# A nanobody against a trigger factor C-terminal domain-containing protein

A lone tryptophan sits in a helix of this bacterial target, a trigger factor C-terminal domain-containing protein. Neighbouring helices and loops complete the site facing the nanobody.

Target: MLQEIVIKANAEESIKPLVEAAIRNQLKTLQHGITRTKERIAEFEKRAGVSSQEFVESLKAGTIEETLETIDWNMELAALKLLEGQYHSLSEARID

Starting nanobody: EVQLVESGGGLVQAGGSLRLSCVASGITVSKSILAWYRQPPGNERDWVATINPAGTSYADSVKGRFTVSRDNAKNTLYLQMNSLEPEDTATYYCWDFGRRIWGQGTLVTVSS

Structure prediction before any mutation:
């Protein structure tokens, strides 16, 4: 769905470059968050000796016991999906 | 109380076999992610094999030689080790991923 946001300011200088810089900075922040989340997921996979795909399948099937550790792993997977979605959406934004 | 107790370690000549056992209490082996790790002398613990309800996985260094399995009635995890090499010398630990609990370890020494 196409979204449009209008930003108005009484300024002698154009605010467009400032908004573009803010978007670039937020994209860098999202990118850093994605990288760190992937690192945490890789640590879970290493400790368990199981891929995240196999882990999620076992959890959904109810064949594995839920513990604080399995909940944390699943939360990191959800966080990665959210961050990647936000990065993708913002990276497609155009300022006119 | 949750506890994991390993046994079955010992001295074996290269080419030989051993079966390690890990008896669990306070957890249900059939619904757990359980693993074997090993710690060679003077080194860090290395992952060896994992079993979960969906299947098993193995470190490249042990594929085809080691088999992880479980006996749900005895609530016990096993590691069958075949074609042992001196490089397999280590203390072997059973590990429960979900609670981050280790057993006490059992020593395996493979002589050349």
């Amino acid at each position: 769905m196409l979204q449009e946001i209008v930003i108005k300011a009484n300024a002698e200088e154009s605010i467009k470059p400032l908004v573009e810089a803010a978007i670039r900075n937020q994209l860098k922040t999202l990118q850093h968050g994605i990288t760190r989340t992937k690192e945490r997921i890789a640590e879970f996979e290493k400790r368990a000796g199981v891929s995240s795909q196999e882990f999620v399948e076992s959890l959904k099937a109810g064949t594995i016991e839920e513990t604080l550790e399995t909940i944390d792993w699943n939360m990191e997977l959800a966080a990665l999906k959210l961050l990647e979605g936000q990065y993708h959406s913002l990276s497609e934004a155009r300022i006119d | 109380e949750v506890q994991l107790v390993e046994s079955g370690g010992g001295l074996v000549q290269a080419g030989g076999s051993l079966r390690l056992s890990c008896v669990a209490s306070g957890i249900t082996v059939s619904k757990s992610i359980l693993a074997w790790y090993r710690q060679p002398p003077g080194n860090e613990r290395d992952w060896v094999a994992t079993i979960n309800p969906a299947g098993t996985s193995y470190a490249d260094s042990v594929k085809g030689r080691f088999t992880v399995s479980r006996d749900n009635a005895k609530n016990t995890l096993y590691l069958q080790m075949n074609s042992l090499e001196p490089e397999d010398t280590a203390t072997y630990y059973c590990w429960d991923f979900g609670r981050r609990i280790w057993g006490q370890g059992t020593l395996v020494t493979v002589s050349s």

All structures and outcomes here are computed, with no laboratory measurement behind them. Numbering is sequential along each chain, and residues are the nanobody's unless marked as the target's. Each trial edits the reference, the best design so far.

## CDR3 and the rim of the site

Problem 1. Is G98F/R100I predicted to bind worse than the reference?

Solution. Yes, far worse. In CDR3, G98 makes a backbone hydrogen bond to target T67, while R100 forms a salt bridge with target E69 but lies near the like charge of target R47. The variant has no reliable placement. A phenyl ring may not fit where glycine sits, though either edit could be responsible.

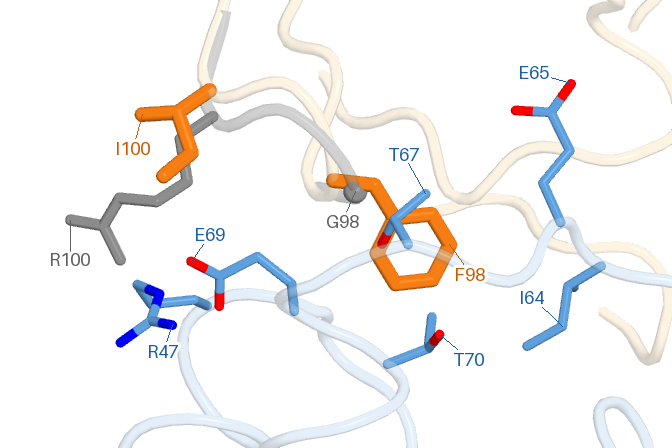
G98F/R100I near target R47, T67 and E69, with old side chains gray, new ones orange and target residues blue. These views use one predicted model apiece and draw its polar contacts as dashes; a bond that most other predictions lack is treated as absent in the text.

Problem 2. Does S30A/S57T do anything to predicted binding?

Solution. Not really, it is about neutral, and the reference stays. CDR1 position 30 only grazes target T63 with either residue. In CDR2, threonine loses the hydrogen bond from S57 to the backbone of target G49, which suggests that bond is dispensable here.

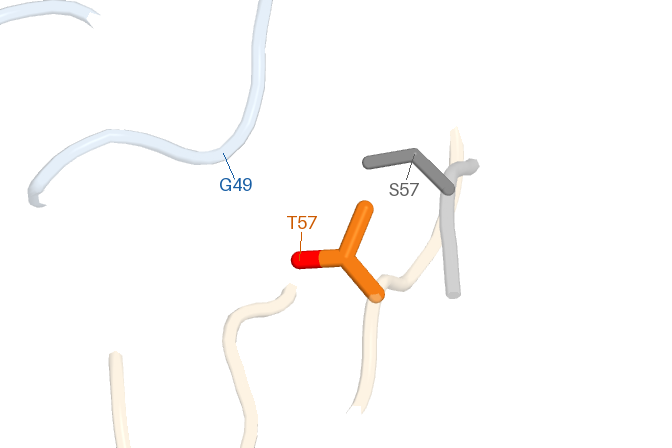
S57T beside target G49.

## CDR2 and its neighbours

Problem 3. Should we expect A54V/R100G to boost binding?

Solution. Yes, a large boost is predicted, and this becomes the reference. A54 in CDR2 only brushes target S58, whereas the larger valine packs against target V50 and E54. G100 makes no lasting contact, giving up the salt bridge but also removing the charge near target R47. Added packing, relieved repulsion or both may explain the gain.

N52 also gains a hydrogen bond to the backbone of target A48, while Y37, W47 and T50 lose contacts with target residues 47–49.

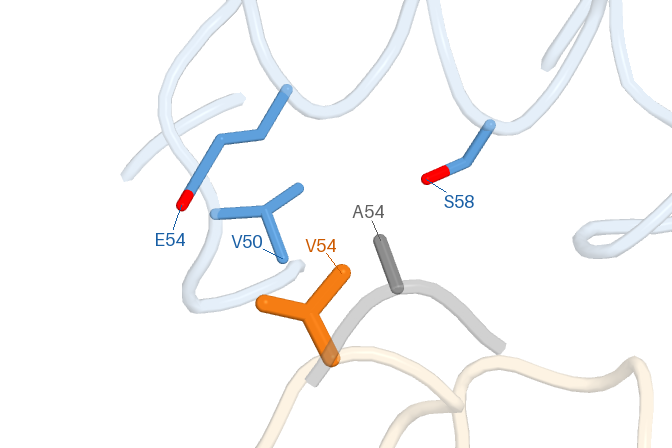
A54V among target V50, E54 and S58.

Problem 4. What is the verdict on N52F/W95Y: tighter, looser or the same?

Solution. Tighter, by prediction, so both edits join the reference. F52 trades asparagine's hydrogen bond for packing against target V50 and E54, a surface that plausibly suits a broad nonpolar ring. In CDR3, Y95 only skims target R47, against which tryptophan rested.

The Y37, W47 and T50 contacts return, while V54 leaves target V50 and K31 leaves target T63. Neither edit can be credited alone.

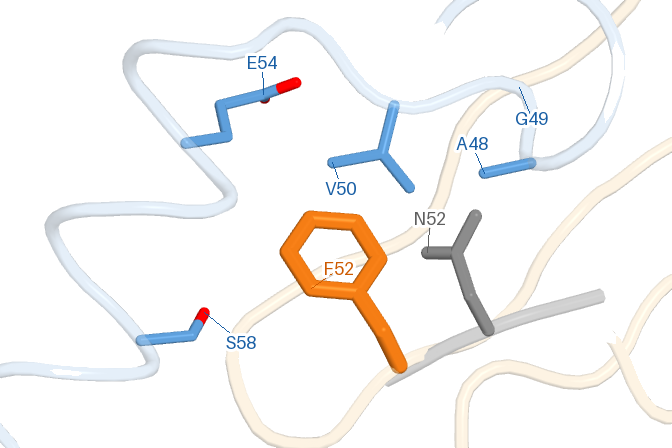
N52F near target A48, V50 and E54.

Problem 5. If I33M/P53L were built, would it beat the reference?

Solution. Probably not; it is predicted to fall far short. I33 in CDR1 nestles against target A48, F55 and I64, and P53 in CDR2 against target T63 and I64. The variant finds no dependable pose. Both replacements are longer and more flexible, so hydrophobicity without the matching shape may be insufficient.

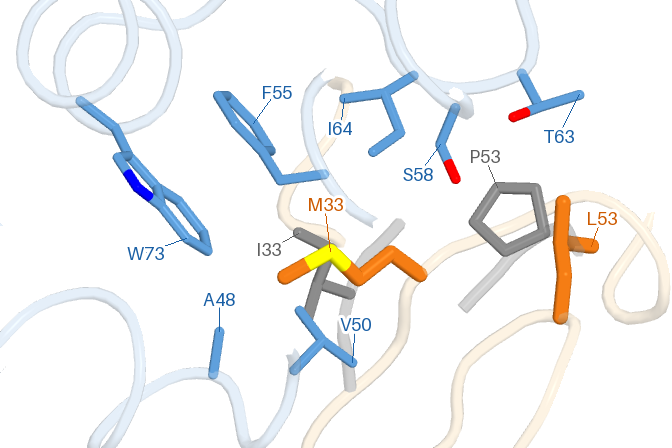
I33M/P53L near target A48, F55, T63 and I64.

Problem 6. Up, down or flat: predicted binding after T50G/G98F?

Solution. Sharply down. T50 in CDR2 hydrogen-bonds to the backbone of target A48 and lies against target G49. Glycine removes that side chain, while F98 again adds bulk near target T67. No convincing complex emerges, and the blame cannot be divided.

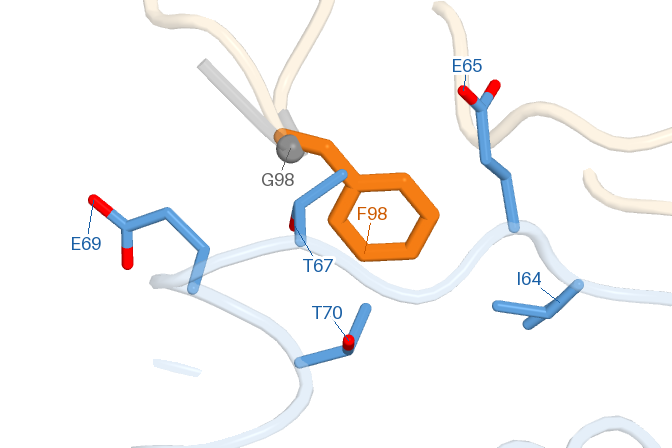
G98F near target E65, T67 and E69.

## Against the target's helices and loops

Problem 7. Is S30G/F97L predicted to bind worse than the reference?

Solution. Yes, much worse, with no trustworthy pose. S30 hardly reaches target T63, but F97 in CDR3 packs among target F44, R47, A48, E69 and W73. Losing a flat ring from this partly aromatic pocket is the likelier cause.

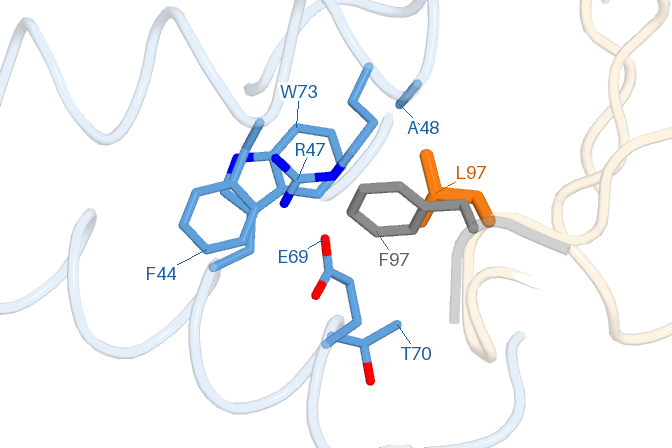
F97L among target F44, R47, A48, E69 and W73.

Problem 8. Does P53Q/R99Y do anything to predicted binding?

Solution. Yes, it weakens it greatly. Q53 hydrogen-bonds to target T63 but lacks proline's contact with target I64. In CDR3, Y99 replaces arginine's salt bridge to target E65 with a hydrogen bond and packing on target E65 and T67. I33 also slips off target A48. The new contacts apparently cannot repay the lost charge pairing and nonpolar fit.

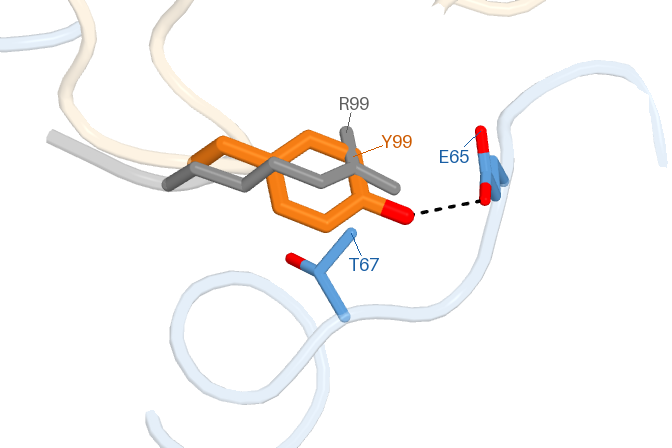
R99Y beside target E65 and T67.

Problem 9. Should we expect F52L/S57K to boost binding?

Solution. No, expect a decline. L52 only grazes target V50 and E54, which the ring covered. K57 exchanges serine's hydrogen bond for packing on both residues and a salt bridge to target E54. Nearby contacts shift, with I33 leaving target A48 and T50 leaving target G49. A new salt bridge seems not to offset the disturbed packing.

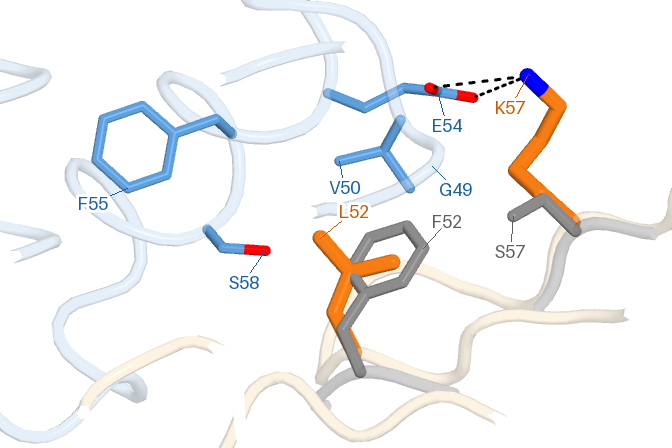
F52L/S57K near target G49, V50 and E54.

Problem 10. What is the verdict on P53A/F97Y: tighter, looser or the same?

Solution. Much looser, as modelled. A53 scarcely reaches target T63 and I64. Y97 keeps most of phenylalanine's partners but loses target F44, and I33 again loses target A48. The added hydroxyl may suit the pocket poorly, or the missing proline may unsettle CDR2.

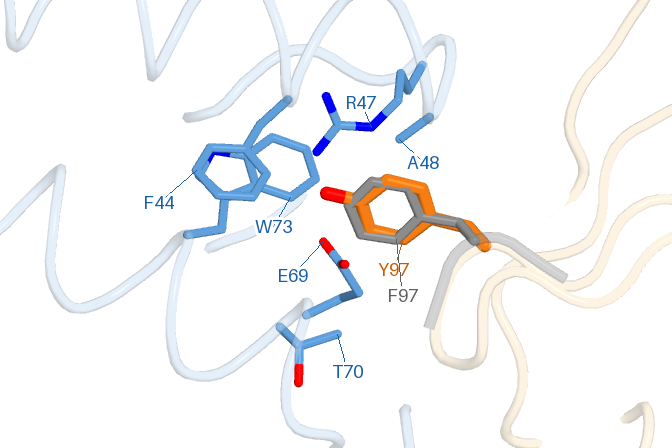
F97Y among target F44, R47, A48, E69 and W73.

Problem 11. If T28N/F52N were built, would it beat the reference?

Solution. Probably not; the prediction puts it far behind. CDR1 position 28 only skims target E65 either way. N52 loses the ring's packing on target V50 and E54 without recovering its earlier hydrogen bond. This points to the value of F52, though T28N may contribute.

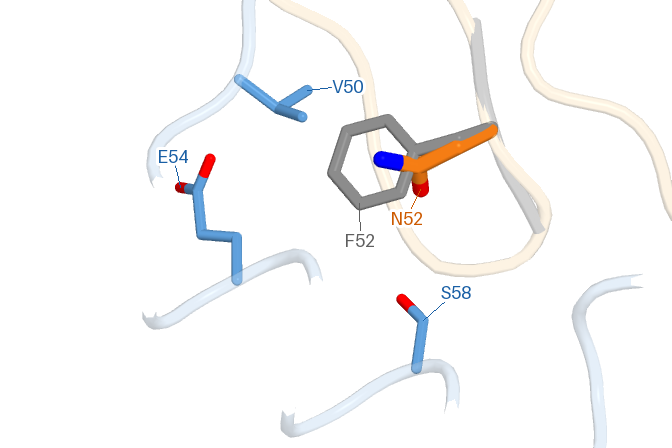
F52N near target V50, E54 and S58.

Problem 12. Up, down or flat: predicted binding after S30K/F97A?

Solution. Down. K30, like serine, stays marginal to target T63. A97 keeps only target A48 of the ring's partners, and I33 loses that residue. G98 gains a backbone hydrogen bond with target E69, and R99 settles against target T67, perhaps cushioning the loss. The drop is smaller than in the leucine and tyrosine trials, so side-chain size alone cannot explain position 97.

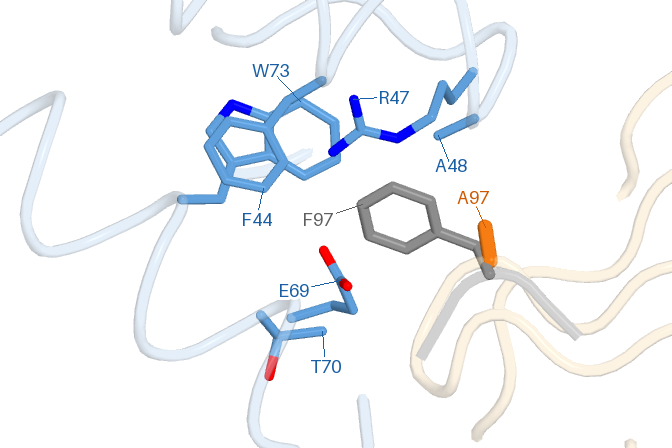
F97A near target F44, A48, E69 and W73.

## CDR2 and CDR3 side by side

Problem 13. Is F97L/G98Q predicted to bind worse than the reference?

Solution. Yes, far worse, and its placement is uncertain. The edits remove the ring beside target W73 and add a side chain where glycine bonds to target T67. Either could unseat CDR3.

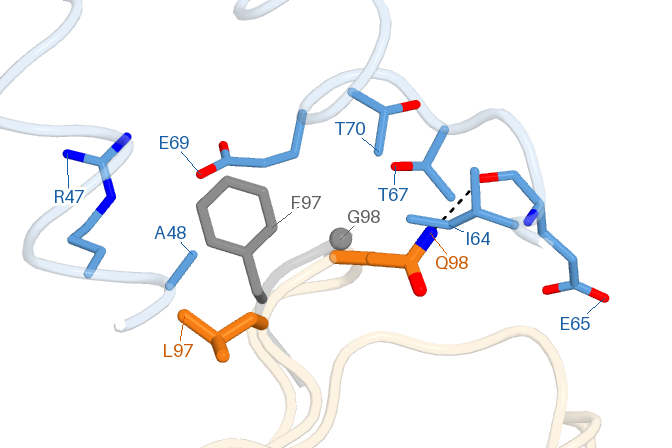
F97L/G98Q near target R47, A48, T67 and E69.

Problem 14. Does T50G/S57K do anything to predicted binding?

Solution. Yes, it weakens it severely, leaving no credible pose. Both side chains that hydrogen-bond to the backbone of target A48 and G49 are replaced. S57K retains a pose in trial 9, so suspicion falls on T50G or the combination.

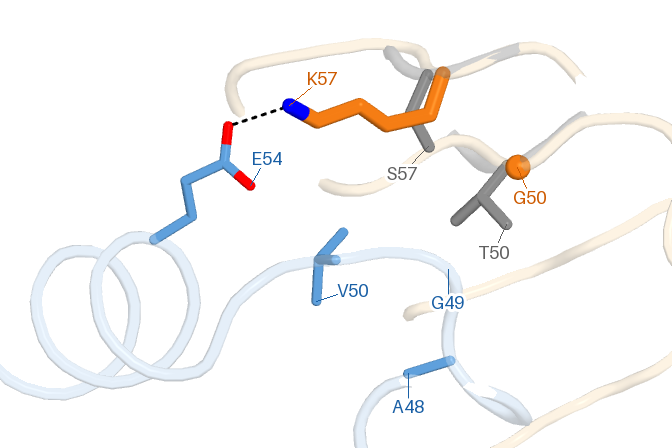
T50G/S57K near target A48, G49, V50 and E54.

Problem 15. Should we expect F52Y/F97L to boost binding?

Solution. No, expect a steep decline. Y52 adds a hydroxyl to the ring facing target V50 and E54, and L97 takes the ring from the pocket. As in the other F97L trials, no reliable complex forms, so little can be learned about Y52.

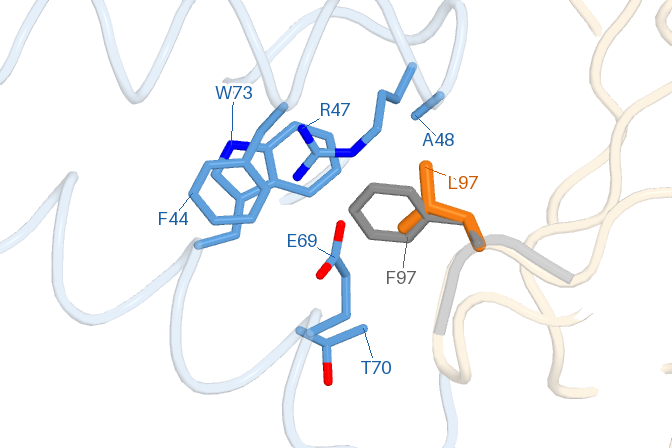
F97L near target F44, R47 and W73.

Problem 16. What is the verdict on S57A/G98A: tighter, looser or the same?

Solution. Far looser in the prediction, with no well-defined pose. A57 lacks the hydroxyl that bonds to target G49, but losing that bond is tolerated in trial 2. G98A is the stronger suspect: the approach to target T67 may need glycine's small size or backbone freedom.

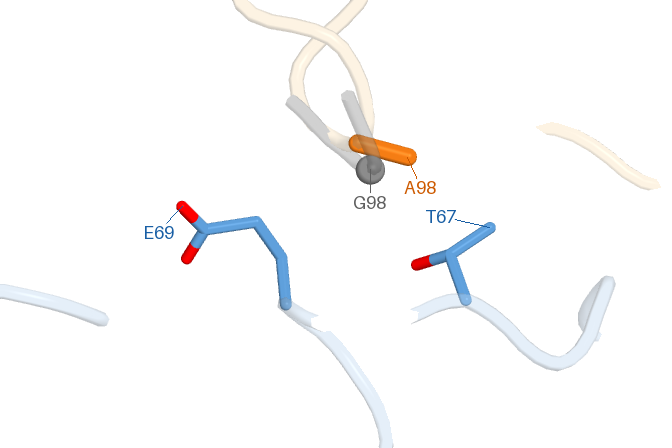
G98A beside target T67 and E69.

## What the target wants

The best design comes from trial 4 and carries N52F/A54V/W95Y/R100G. It is predicted to bind far better than the start, with moderate confidence in its interface.

Final nanobody: EVQLVESGGGLVQAGGSLRLSCVASGITVSKSILAWYRQPPGNERDWVATIFPVGTSYADSVKGRFTVSRDNAKNTLYLQMNSLEPEDTATYYCYDFGRGIWGQGTLVTVSS

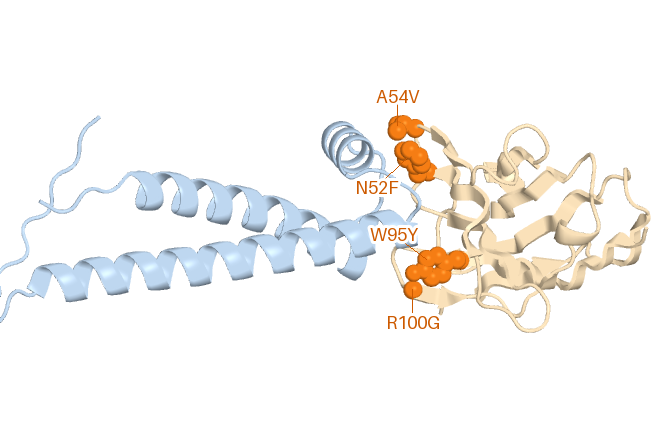
The final complex, with the target pale blue, the nanobody pale orange and changed side chains as orange spheres.

The predictions favor a nonpolar core: F97 against target F44 and W73, F52 over target V50 and E54, and compact I33 and P53 around target I64. Around it, Y37, T50, S57 and K31 hydrogen-bond to the target's backbone, W47 rests on target G49, G98 bonds to target T67, and R99 pairs with target E65. V54 and G100 are favored as a pair.

Because every trial changes two residues, individual preferences remain inferences. The predictions argue against any side chain at 98, replacing F97 or P53, shrinking F52, or stripping T50 to glycine. New hydrogen bonds and salt bridges do not rescue the variants that lose core packing.